Interviewer: The target is a DUF3168 domain-containing protein from Sphingomonas: MSASINTGVTNHDDITALRLRFLDAWDDLTPVIIPGADEADDEPATAYVVLNVFPNDEDRLTIGYQPDYEAKGIVWIDVYSPLADKDAAAWSLADRAASIFRDWRSDDGRIRCETASFRNGADEGKFMRLIVNLAYRARH

The starting design is a 71-residue minibinder: HDLFAEYLEVRPRLLEARVNGDTEAFRRIVEDAVERRPEFAEAFRALGYDFEKGNRGFVLSVRLFREALEQ

Computed backbone of the complex, before any changes:
């Protein structure tokens, strides 16, 4: 379809690109759950991750008639690792998840991530939960 | 005629369908691949794809696909 007006890059484009990057690099090291894209399913018995991308706000970078915008948001990765595997297993997965986006730019150079932050979540059943957050920036 | 090479051409399309939650597209891509190369059916089943229930298993894993072919 040919649009009669310019169409810009969208937040959905950012979400898609970040999801693709993670899935490609993770290469099914564990099961991955993507809320909003996956149907509800039983919780895996093994370690697994939940990938969320949360767009937030957008800044105008230019003043003139040629606008250049920067969208901002968060990549939020929950790492669920069995307590029986001890904390080192969980942190190995969390560090791997953060490394996927460290020093990464999308193929078109439009998206980049800032450094990761890490937190412990509350244990959930037989799993420990670690939270990996990375801010992203995307030109629109 | 290398099955792994064909997998690497199919996989990006499967990944795109996966991230968009387009389960009908995912199934169609799998079925088209199997129609072209019946060997895909055995490989995908080995990686946990369920043609009846739609459970995709680990069919997107390059590592596991390669390991399955080396068996």
């Amino acid at each position: 379809m040919s649009a009669s007006i310019n169409t810009g890059v969208t937040n959905h484009d950012d979400i898609t690109a970040l999801r693709l990057r993670f899935l490609d690099a993770w290469d099914d090291l564990t099961p991955v759950i993507i809320p909003g894209a996956d149907e509800a399913d039983d919780e895996p018995a093994t370690a697994y991750v939940v990938l969320n991308v949360f767009p937030n706000d957008e800044d105008r970078l230019t003043i003139g008639y040629q606008p250049d915008y920067e969208a901002k948001g968060i990549v939020w990765i929950d790492v669920y690792s069995p307590l029986a595997d001890k904390d080192a297993a969980a942190w190995s997965l969390a560090d791997r998840a953060a490394s996927i986006f460290r020093d990464w730019r999308s193929d078109d150079g439009r998206i980049r991530c800032e450094t990761a932050s890490f937190r412990n979540g509350a244990d959930e059943g037989k799993f420990m939960r670690l939270i990996v957050n990375l801010a992203y920036r995307a030109r629109h | 005629h290398d099955l792994f090479a064909e997998y690497l051409e199919v996989r990006p399309r499967l990944l795109e369908a996966r991230v968009n939650g387009d389960t009908e597209a995912f199934r169609r891509i799998v079925e088209d691949a199997v129609e072209r190369r019946p060997e895909f059916a055995e490989a995908f089943r080995a990686l946990g794809y369920d043609f009846e229930k739609g459970n995709r298993g680990f069919v997107l894993s390059v590592r596991l696909f390669r390991e399955a072919l080396e068996q």

Where do they meet?

Designer: In binder helix 1, L15, R18 and V19 lie against a hydrophobic patch that includes target L20, L23 and I34. Binder R11 forms salt bridges with target D24 and D27, while R18 and R56 pair with D38. Further along, binder residues 58 to 63 run from a loop into helix 4 beside target D27 and D28. All structures and outcomes here are computed, and none has been tested experimentally.

Interviewer: Report the expected outcome of V62I+R63M.

Designer: Binding is likely much impaired. Both binder positions originally hydrogen-bond to target D27 through their backbones, but the variant cannot be placed reliably. Added bulk or lost positive charge could be responsible. The starting design remains the parent, the best so far.

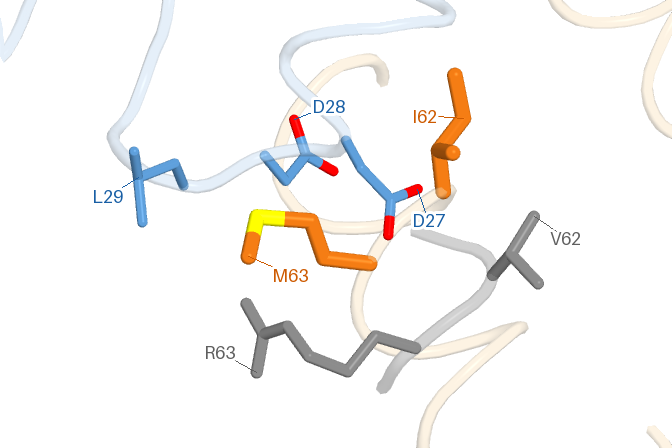
V62I+R63M laid onto the parent's pose near target D27, D28 and L29, with old side chains gray, new ones orange and target residues blue. These views use one predicted model apiece and draw its polar contacts as dashes; only those that persist from model to model count as bonds in the text.

Interviewer: Is L60F worth pursuing for binding?

Designer: Not here; predicted binding is about unchanged. This loop position goes from grazing target D27 and D28 to a backbone hydrogen bond with D28. However, binder R11, S61 and V62 lose bonds to D27, perhaps cancelling the gain.

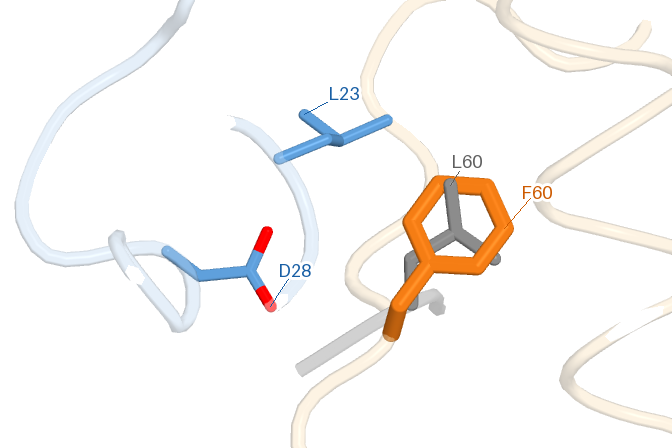
L60F with target L23 and D28.

Interviewer: What is the expected outcome of E16L?

Designer: Probably improved binding. The helix 1 glutamate only brushes target L20, and leucine brushes T16 as well. Contacts change little, but a nonpolar side chain plausibly suits the hydrophobic patch's edge. This becomes the parent.

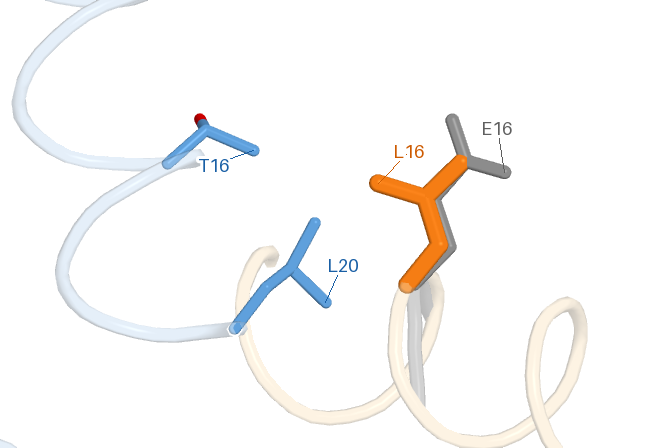
E16L with target T16 and L20.

Interviewer: True or false: N20R strengthens binding.

Designer: False; predicted binding is essentially unchanged. Binder N20 skims target H12, T16 and A37, whereas arginine skims only A37 and finds no salt bridge. The parent stays.

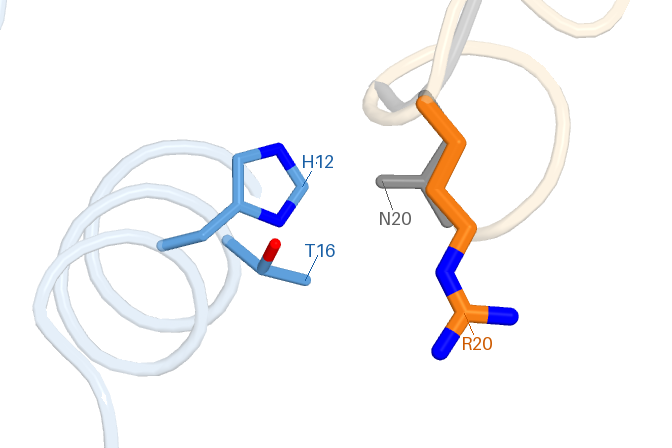
N20R with target H12 and T16.

Interviewer: Does R56Y bind less or more avidly than the parent?

Designer: Less avidly, by prediction. In this parent, binder R56 has only slight contact with target D38, as does tyrosine, so contacts don't explain the decline.

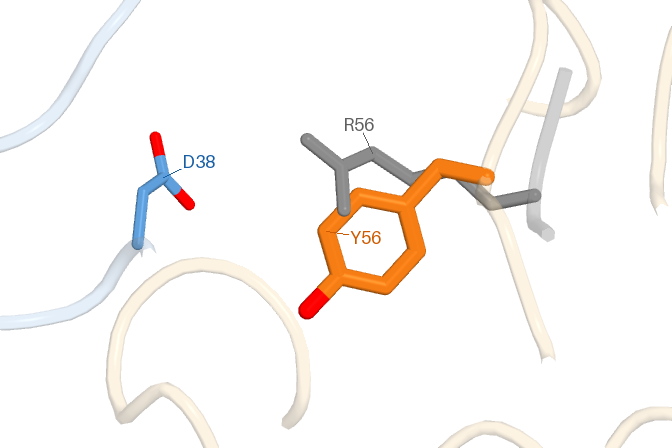
R56Y with target D38.

Interviewer: Report the expected outcome of L16I+R56L.

Designer: Likely impaired binding. Isoleucine sits more firmly against target L20, while leucine at 56 loses the faint contact with D38. Either substitution could be the cause.

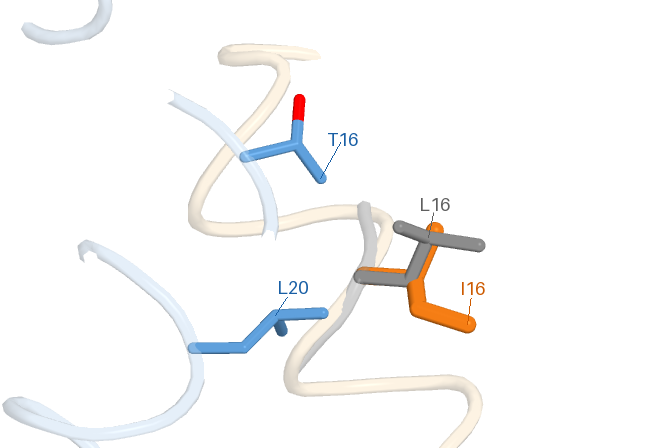
L16I with target T16 and L20.

Interviewer: Is R11E+L16N worth pursuing?

Designer: No, it is predicted to bind far worse, and its placement is uncertain. Glutamate puts negative charge where arginine paired with target D24 and D27, and asparagine puts a polar group beside target L20. Both could hurt.

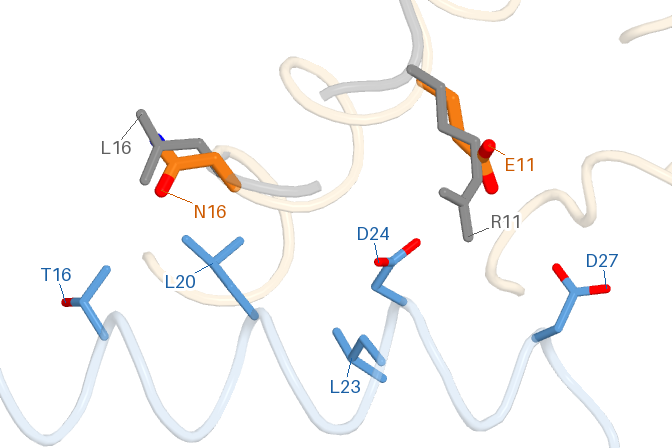
R11E+L16N laid onto the parent's pose near target T16, L20, L23, D24 and D27.

Interviewer: What do you expect from N20D+S61M?

Designer: Probably greatly diminished binding, with no dependable bound structure. Binder S61 nestles against target D27 and D28 and hydrogen-bonds to D27's backbone. Methionine may crowd that spot, though the new charge at binder position 20 could also matter.

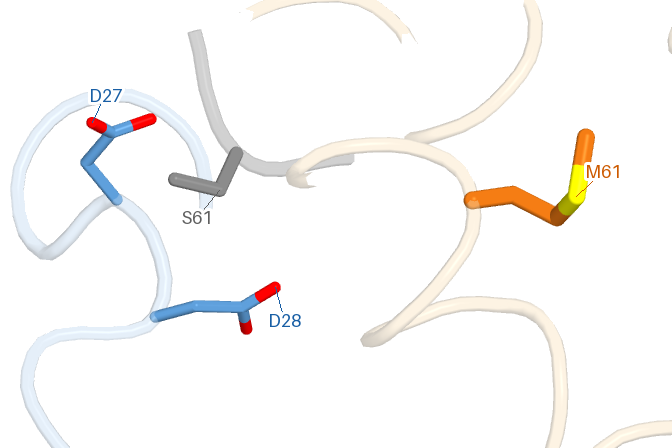
S61M laid onto the parent's pose near target D27 and D28.

Interviewer: True or false: R18L strengthens binding.

Designer: False; predicted binding gets far weaker, with no convincing placement. The arginine lies against target L23 and I34, hydrogen-bonds to V32's backbone and pairs with D38. Leucine offers hydrophobic surface but cannot make those polar bonds, which likely explains the loss.

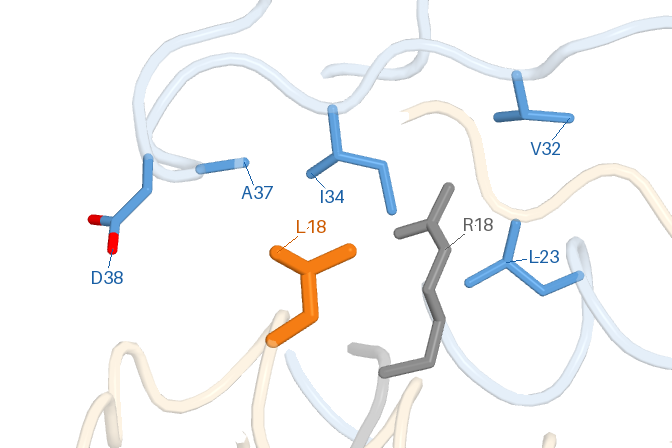
R18L with target L23, V32, I34, A37 and D38.

Interviewer: Does L60K bind less or more avidly?

Designer: Much less avidly, the prediction says. Despite its charge, lysine only grazes target D28. Binder R56 gains bonds to target A37 and E39, but L15, V19 and F58 lose packing against D24, L23 and D28, respectively. Position 60 may need a hydrophobic side chain to seat the interface.

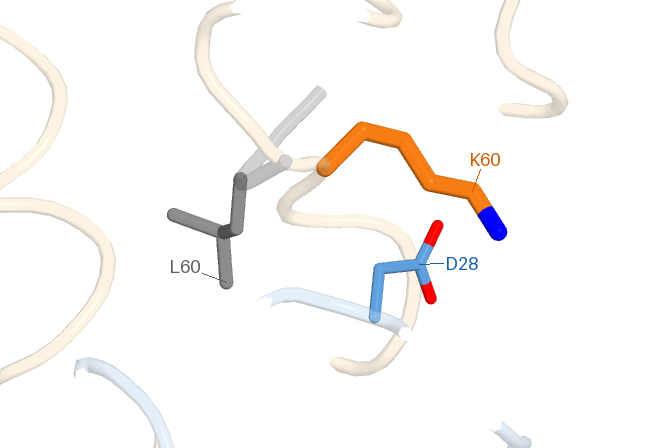
L60K with target D28.

Interviewer: Report the expected outcome of R56G+R63K.

Designer: Likely improved binding. Glycine gives up the faint contact with target D38, lysine keeps the backbone bond to D27, and binder L60 gains one to D28. Glycine might let the loop settle, but neither substitution can be credited separately. Both enter the parent.

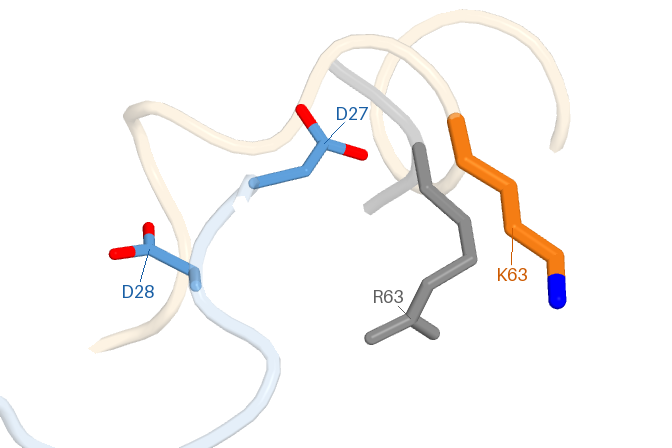
R63K with target D27 and D28.

Interviewer: Is N20D+K63H worth pursuing?

Designer: No, predicted binding is far worse. Aspartate skims target H12 and T16, and histidine retains the backbone bond to D27. Yet binder L60 loses its bond to D28, and S61 loses packing and a hydrogen bond with D27. The pair makes the binder more negative, which may suit this acidic site poorly.

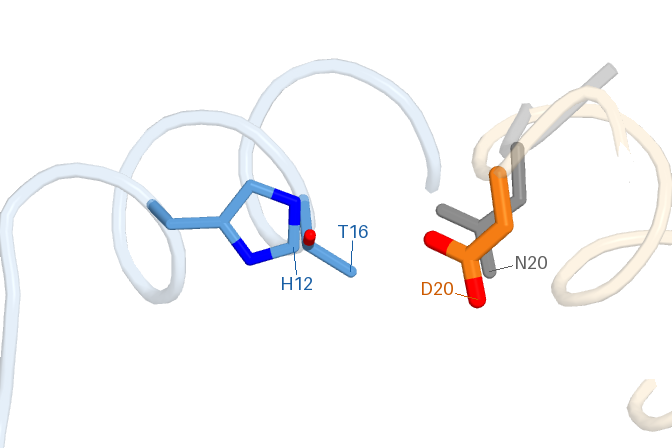
N20D with target H12 and T16.

Interviewer: What is the expected outcome of L60I?

Designer: Probably diminished binding. Isoleucine rests against target D28 but loses leucine's backbone bond to it, and binder S61 loses bonds to D27 and D28. Branching close to the backbone may distort the loop.

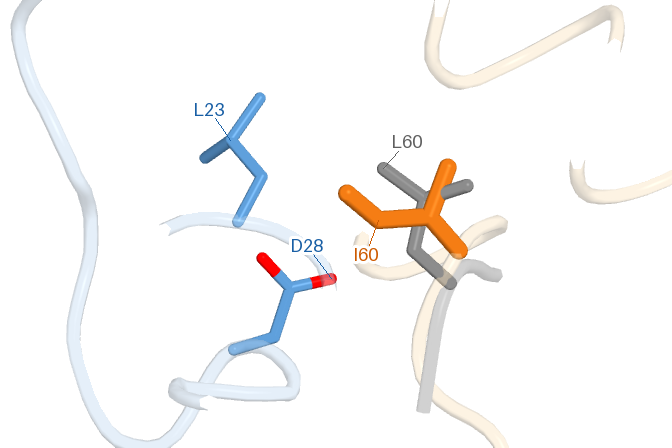
L60I with target L23 and D28.

Interviewer: True or false: L60F strengthens binding in the current parent.

Designer: True, predicted binding improves. Phenylalanine keeps the backbone bond to target D28 and adds packing there. Binder V59 gains a backbone bond to D28, although S61 loses contacts with D27. Since L60F was neutral earlier, its benefit seems to depend on the intervening substitutions. It joins the parent.

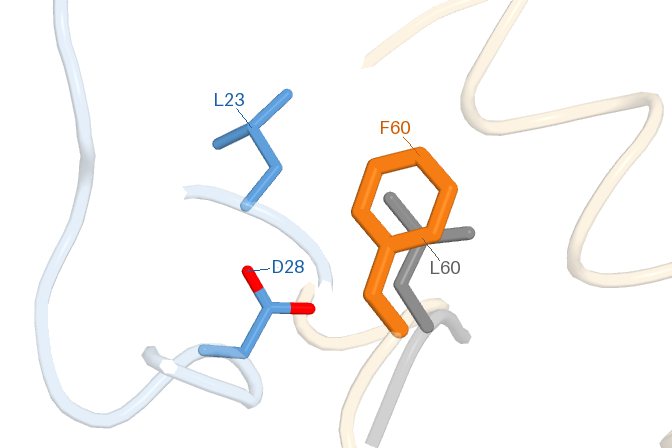
L60F with target L23 and D28.

Interviewer: Does F58K bind less or more avidly?

Designer: About equally avidly, by prediction. Lysine lies closer against target D28 than this parent's phenylalanine but forms no salt bridge. The parent stays.

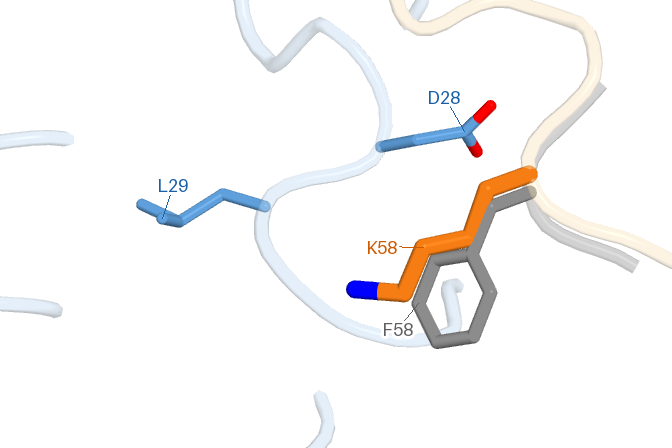
F58K with target D28 and L29.

Interviewer: Report the expected outcome of F58K+A68L.

Designer: Likely improved binding. Lysine now also hydrogen-bonds to target D28's backbone, and binder S61 and K63 regain bonds to D27. Position 68, in helix 4, has no persistent target contact before or after. Because F58K alone is neutral, A68L appears to help indirectly, perhaps by steadying the helix, and may need the lysine. Both are kept.

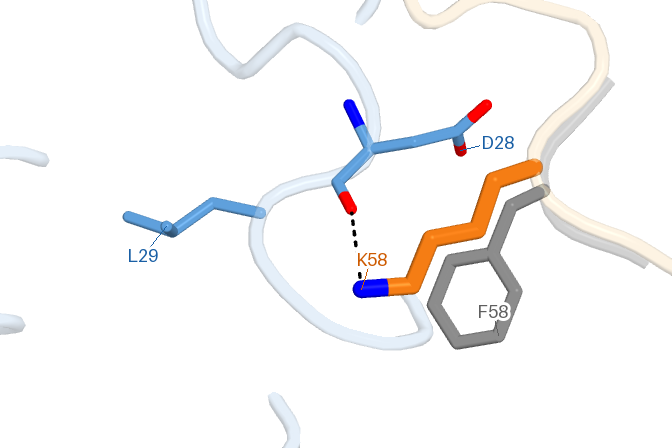
F58K with target D28 and L29.

Interviewer: Which design is best overall?

Designer: That last variant, E16L+R56G+F58K+L60F+R63K+A68L relative to the start. It is predicted to bind far better than the starting design, with a confidently modelled interface: HDLFAEYLEVRPRLLLARVNGDTEAFRRIVEDAVERRPEFAEAFRALGYDFEKGNGGKVFSVKLFRELLEQ

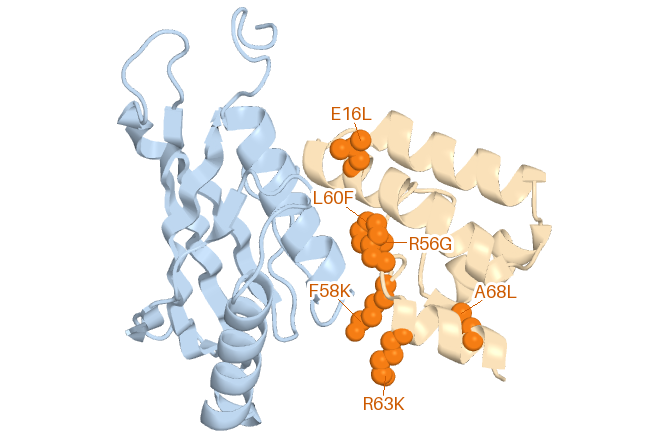
The final complex, with the target pale blue, the binder pale orange and substituted side chains as orange spheres.

Interviewer: What does this target want from a binder?

Designer: On helix 1, the predictions favor nonpolar L15, L16 and V19 over target L20 and L23, with R11 reaching target D24 and D27 and R18 reaching V32 and D38. R18 has the clearest individual support.

They also favor a binder backbone that hydrogen-bonds to target D27 and D28 along residues 59 to 63. The best setting has lysine at 58 together with leucine at 68, phenylalanine at 60, a small polar serine at 61, and lysine at 63 together with glycine at 56.

They disfavor leucine at binder position 18, tyrosine at 56, and lysine or isoleucine at 60. Evidence from paired substitutions only also cautions against acids at 11 or 20, bulk at 61 and losing the positive charge at 63. Even beside this acidic site, adding a positive charge is not enough on its own.